Nanobody design against a VOC family protein

The target is a VOC family protein from unclassified Methanomassiliicoccales.

Target sequence: MDKVRAFDIPVDDMERAKNFYRSVFGWKIIPVPGSGGDFHAANTAPVDENGEVMIPGAINGGFYKRGTHGLEGTFLEIEVESVDECLKRVVSEGGEIIRPKNPILDIAFFSVVRDSEGNVLGLWENIEG

Starting nanobody, numbered sequentially along the chain: EVQLVESGGGLVQAGGSLRLSCAASGFTLSDFPTYWYRQAPGKEREWVAAISSSGSTKYADSVKGRFTISRDNSKNTVYLQMNSLKPEDTAVYYCNVRVVPSYLAPYDYWGQGTQVTVSS

In silico complex, binder last:
Amino acid sequence: MDKVRAFDIPVDDMERAKNFYRSVFGWKIIPVPGSGGDFHAANTAPVDENGEVMIPGAINGGFYKRGTHGLEGTFLEIEVESVDECLKRVVSEGGEIIRPKNPILDIAFFSVVRDSEGNVLGLWENIEG
Amino acid sequence: EVQLVESGGGLVQAGGSLRLSCAASGFTLSDFPTYWYRQAPGKEREWVAAISSSGSTKYADSVKGRFTISRDNSKNTVYLQMNSLKPEDTAVYYCNVRVVPSYLAPYDYWGQGTQVTVSS
Repeated sequence: MDKVRAFDIPVDDMERAKNFYRSVFGWKIIPVPGSGGDFHAANTAPVDENGEVMIPGAINGGFYKRGTHGLEGTFLEIEVESVDECLKRVVSEGGEIIRPKNPILDIAFFSVVRDSEGNVLGLWENIEG
Repeated sequence: EVQLVESGGGLVQAGGSLRLSCAASGFTLSDFPTYWYRQAPGKEREWVAAISSSGSTKYADSVKGRFTISRDNSKNTVYLQMNSLKPEDTAVYYCNVRVVPSYLAPYDYWGQGTQVTVSS
């Protein structure tokens, strides 16, 4: 069973969004260094020394500037065993590939798809370290 | 601007000790996990130690019991205390911070490295 590992929330005004989520939900929101303020980490739970979420069932995510890579909405990142195999099933079941498999540093492969309902999803495969 | 600067390397005899420092500027180290890596000549870079934002630590088996990673938040600096050094610890040591909240922001910060040489 493939799990949701992260969320991505688009924002138009980063300071307004930070104030909202901090005030309403108490999230820890941290600017991503080097992003020029365009990305913030959104932590709903602490992470361990491996960068993994420490509370079972909790997920962390980020805020992104709306329109980045043509992305406009909130989307989920789903952890899969194999992006290549998952992409075959996505296409077979009426989805489409938006961004093909690409590496993320030396830690993962990633792809962006649209499901049968038109929703954008990210697929994340951990690289065995 | 984001910067990581290692220091404290040098030449030391086997059985000796060194303390490496990694000073950060442009961001708060305690917001993210910090890692030490090392690379010996002709070898692949290998992970050595990690410290989480909450301060929990983890070590590679080859250094467990001899090396200690720590952080001083007031100085925005992570340390690697290396005791009982062996010639096989000879390498360039790098500190690293990876900030990957999502696929859209995969940032990876490395220092320039500091040389540690352990003579037999």

All structures and binding changes here are computed predictions, not measurements.

The first variant makes two swaps in the nanobody's CDR3 loop, V99I and P106A, and predicted binding is stronger. Ile99 keeps valine's contacts with target Val32 and Pro33, while Ala106 retains target Leu105 but releases Ile104. Elsewhere, nanobody Tyr107 gains a hydrogen bond to the target's Gly34 backbone and Tyr103 reaches target Trp124, perhaps because the loop settles differently. This becomes the template, the design on which further swaps are made.

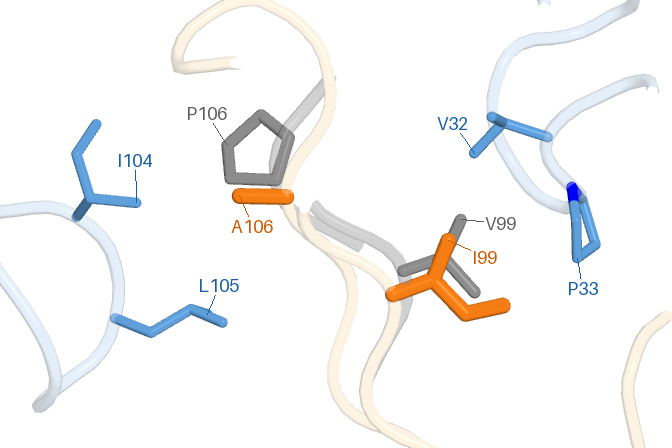
V99I and P106A beside target Val32, Pro33, Ile104 and Leu105, with old side chains gray, new ones orange and target residues blue. The close-ups each come from a single predicted structure, whose polar contacts are dashed; some don't hold up in repeat predictions, and the text doesn't count them.

P33L and Y35R, both in CDR1, strengthen predicted binding. Leu33 rests against target Glu49, which proline only grazed. Arg35 gives up tyrosine's hydrogen bond to the Glu49 backbone and just brushes target Asn50. Its positive charge may suit this acidic loop, although no salt bridge appears. Both swaps join the template.

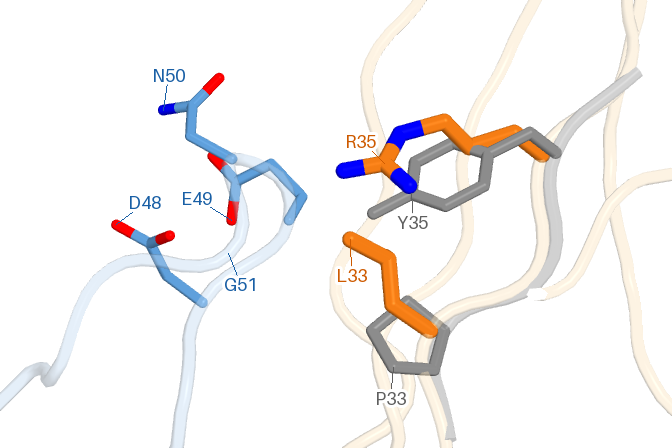
P33L and Y35R near target Asp48, Glu49 and Asn50.

With L33S, R35Y and Y103P, predicted binding is much weaker. Ser33 loses leucine's contact with target Glu49. In CDR3, Pro103 loses tyrosine's contacts with target Phe75 and Val112, along with the backbone hydrogen bond to Glu77. Proline has no amide hydrogen to donate, which may contribute. The template stays unchanged.

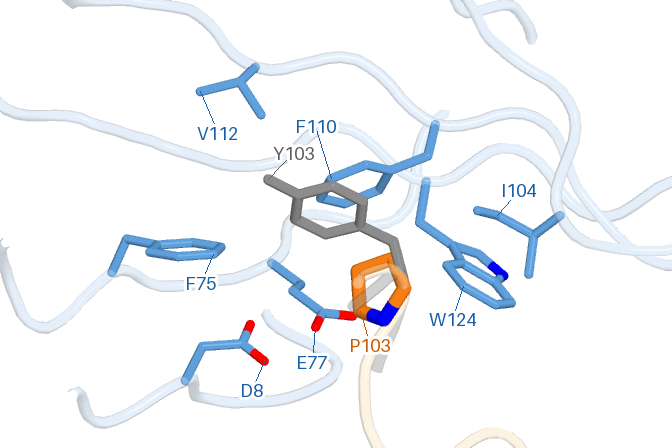
Y103P among target Phe75, Glu77, Ile104, Phe110 and Trp124.

Combining S54G and S56K in CDR2 with P101I gives weaker predicted binding. Position 54 makes no lasting contact either way. Lys56 lies against target Glu49 but lacks serine's hydrogen bond, so an opposite charge is no automatic gain. Ile101 keeps target Phe39 and Ala41 but loses Val32.

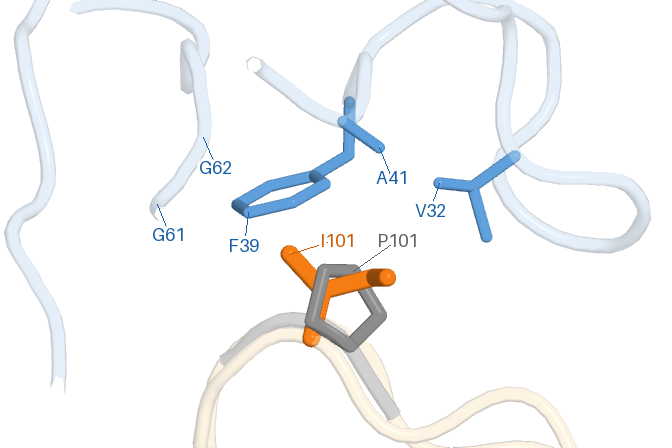
P101I beside target Val32, Phe39 and Ala41.

Predicted binding also weakens with S53W and Y109F. Trp53 reaches target Lys28 and Pro46, where serine had no stable partner. Phe109 still lies against target Pro33 but, without a hydroxyl, loses the hydrogen bond to its backbone. The added surface may not repay that loss.

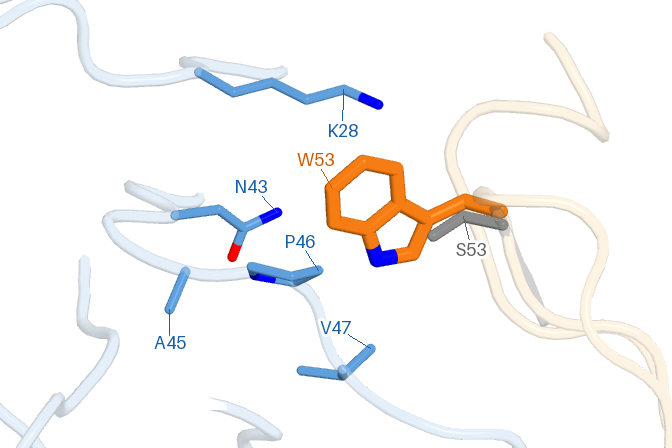
S53W near target Lys28, Pro46 and Val47.

Y107F and Y109H replace two CDR3 tyrosines, and predicted binding is weaker. Tyr107 lay along target Val32, Gly34 and Ser35, whereas Phe107 meets only Pro33. His109 has no lasting contact. Both tyrosines' hydrogen bonds to the target backbone disappear, suggesting that their hydroxyls help hold the rings in place.

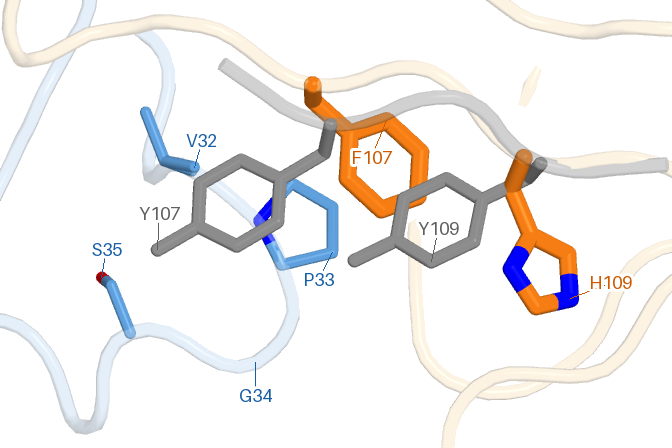
Y107F and Y109H along target Val32, Pro33, Gly34 and Ser35.

The pair S52N and Y107S makes predicted binding much weaker. Asn52 trades contact with target Asp48 for a hydrogen bond to the Val47 backbone. Ser107 only skims the target and loses the Gly34 bond. It retains a hydroxyl, but probably lacks the reach and surface of tyrosine.

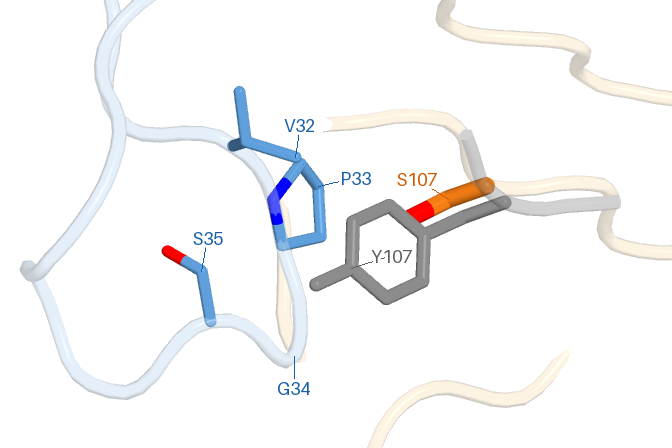
Y107S beside target Val32, Pro33, Gly34 and Ser35.

For S53M, Y103R and Y109E, predicted binding is far weaker. Met53 makes only glancing contact, and Glu109 loses its hold on target Pro33. Arg103 keeps the backbone bond to target Glu77 but loses Phe75, Val112 and Trp124. Both new charges replace rings that lay against nonpolar surfaces, a likely mismatch.

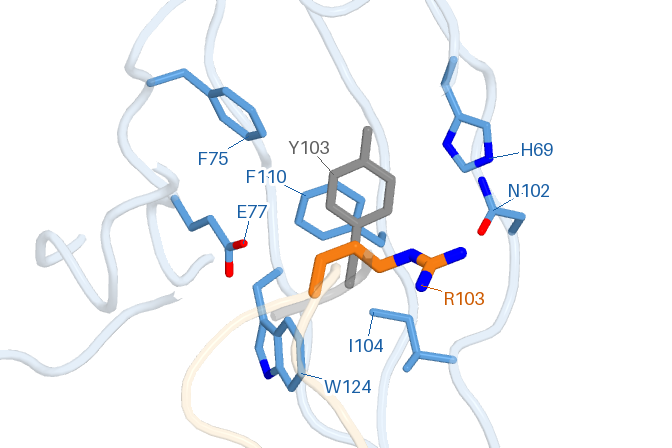
Y103R among target Phe75, Glu77, Ile104, Phe110 and Trp124.

L33V, R98T and Y107W together weaken predicted binding. Val33 preserves the contact with target Glu49. In CDR3, the short, neutral Thr98 loses arginine's salt bridge to target Asp106 and its contact with Ile107. Trp107 shifts to target Pro33 and lacks the Gly34 bond, so a larger ring does not reproduce tyrosine's fit.

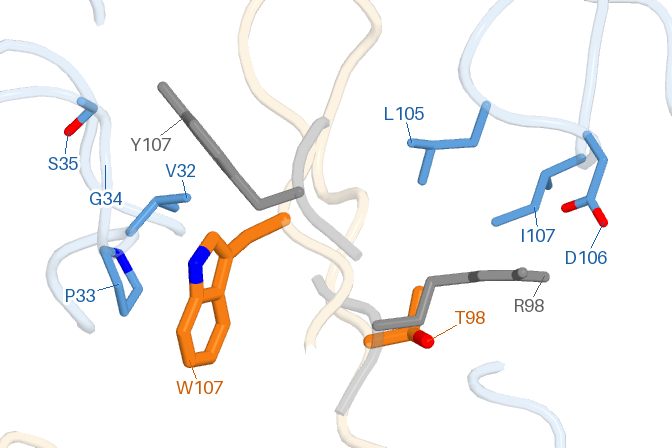
Y107W and R98T near target Pro33, Gly34, Asp106 and Ile107.

A variant carrying K58R and Y107H has weaker predicted binding. In CDR2, Arg58 keeps lysine's contact with target Glu49 and hydrogen bond to Asn50. His107 touches target Gly34 but loses the bond to it and the contacts with Val32 and Ser35. Since position 58 preserves its interactions, the histidine is the likelier cause.

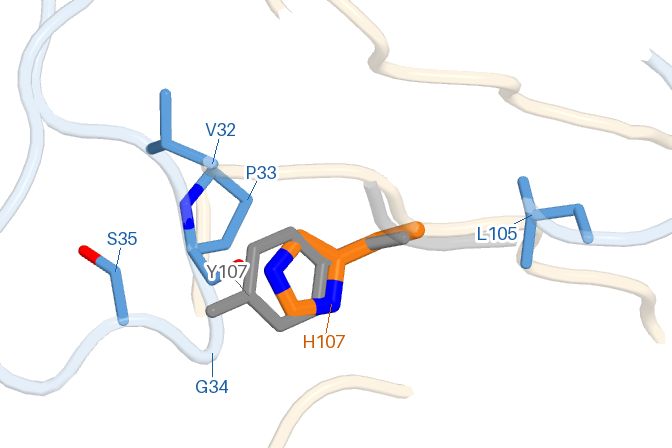
Y107H beside target Val32, Gly34 and Ser35.

Predicted binding is much weaker after V100P and S102T. Val100 sat against target Ile107 and Trp124, while Pro100 finds no stable partner. Thr102 touches target Gly61 but loses serine's hydrogen bonds to Asp8 and Glu77. Neighboring nanobody Pro101 also changes partners, suggesting that the restricted backbone or extra methyl group displaces the loop.

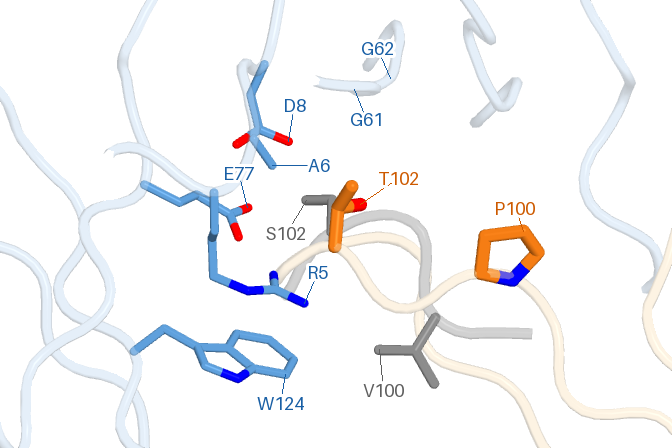
S102T and V100P near target Asp8, Gly61, Glu77 and Trp124.

D31L in CDR1 and S53N in CDR2 yield weaker predicted binding. Leu31 touches target Ile30 just as aspartate did, and Asn53 merely brushes target Val47. Nanobody Val2 loses target Pro33, but these small changes do not clearly explain the result.

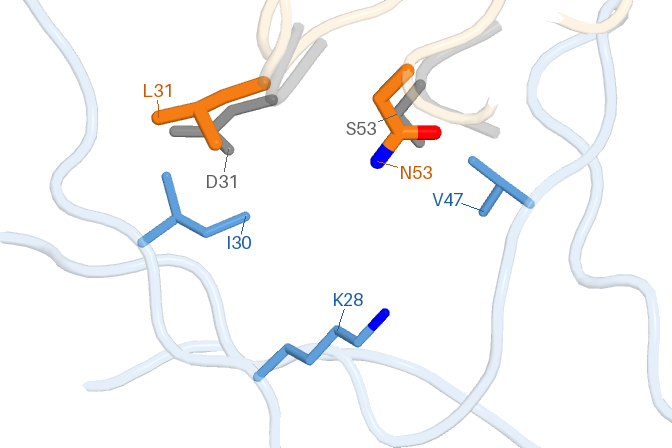
D31L and S53N near target Lys28, Ile30 and Val47.

With F32V and V100I, predicted binding becomes far weaker. In CDR1, Val32 keeps target Ile30 but loses the phenyl ring's contact with Pro33. Ile100 retains target Ile107 and Trp124 and adds a backbone bond to Arg5. Nanobody Phe27 and Ile99 also leave target Pro33, so the missing ring may have supported a whole hydrophobic cluster.

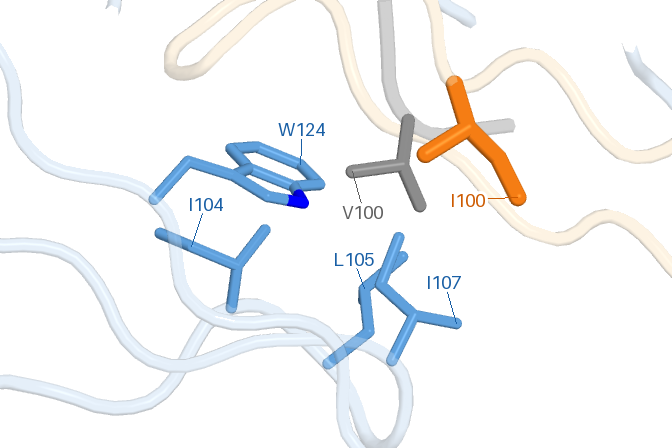
V100I beside target Ile107 and Trp124.

F32W, S53A and Y103A give stronger predicted binding. Trp32 keeps target Ile30 and Pro33 and extends to Val32 and Ala41, while position 53 remains out of contact. Ala103 loses target Phe75 and Val112 but retains Ile104, Phe110, Trp124 and the backbone bond to Glu77. The broader ring at 32 plausibly helps, though no swap is tested alone, and tyrosine at 103 appears dispensable. All three enter the template.

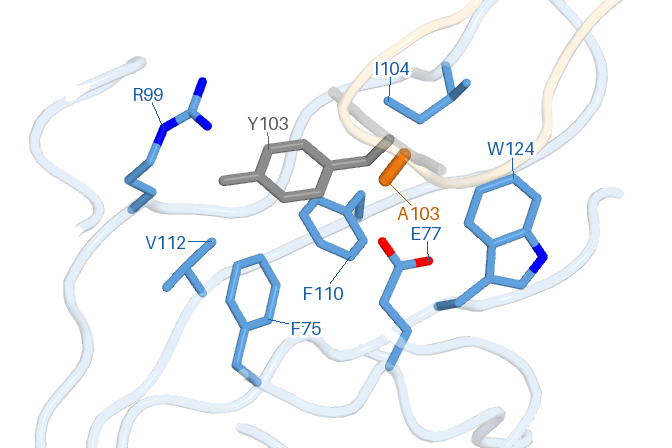
Y103A among target Glu77, Ile104, Phe110 and Trp124.

R35V and Y107S leave predicted binding weaker. Val35 loses arginine's faint contact with target Asn50. Ser107 hydrogen-bonds to the target's Pro33 backbone instead of Gly34 and gives up tyrosine's contacts with Val32 and Ser35. One replacement bond may be too little to offset the lost ring, and the template is retained.

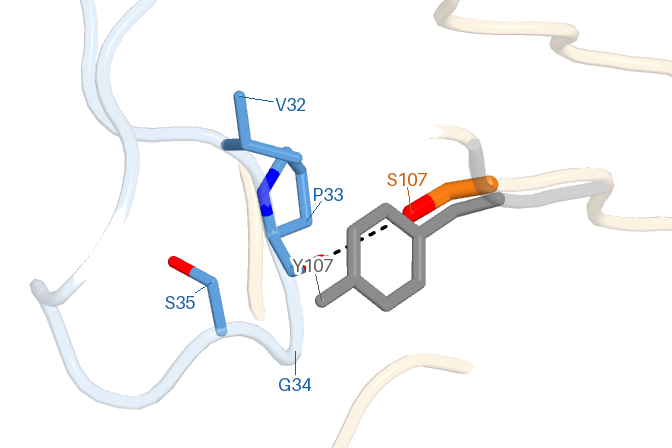
Y107S along target Val32, Pro33, Gly34 and Ser35.

The best design overall carries F32W, P33L, Y35R, S53A, V99I, Y103A and P106A. Its interface is modelled with confidence, and its predicted binding is much stronger than that of the starting nanobody.

Final sequence: EVQLVESGGGLVQAGGSLRLSCAASGFTLSDWLTRWYRQAPGKEREWVAAISASGSTKYADSVKGRFTISRDNSKNTVYLQMNSLKPEDTAVYYCNVRIVPSALAAYDYWGQGTQVTVSS

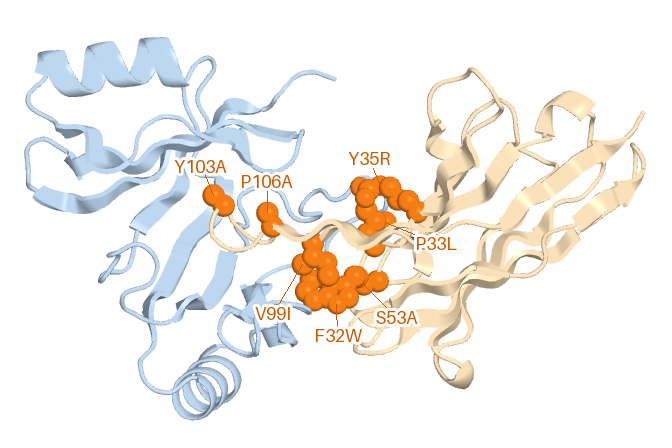
The final complex, with the target pale blue, the nanobody pale orange and side chains that differ from the start as orange spheres.

The predictions favor nonpolar cover over target Ile30, Val32, Pro33 and Ala41, supplied by a large aromatic at nanobody position 32 together with Ile99 and Pro101. They also favor tyrosines at 107 and 109, which combine ring contact with hydrogen bonds to the target backbone. Every variant replacing either has weaker predicted binding, although each carries other swaps too.

Elsewhere in CDR3, the favored design sets Arg98 against target Asp106, Val100 against Ile107 and Trp124, Ser102 against Asp8, and Leu104 among Phe39, Tyr64, Leu71 and Phe75. Position 103 can be small, and probably needs to keep its backbone bond to target Glu77 and remain uncharged. Around target Glu49 and Asn50, the predictions favor nanobody Leu33 and Arg35, with hydrogen bonds from Ser56 and Lys58. They argue against proline at 100 or 103, a small residue at 32, and charges at 103 or 109.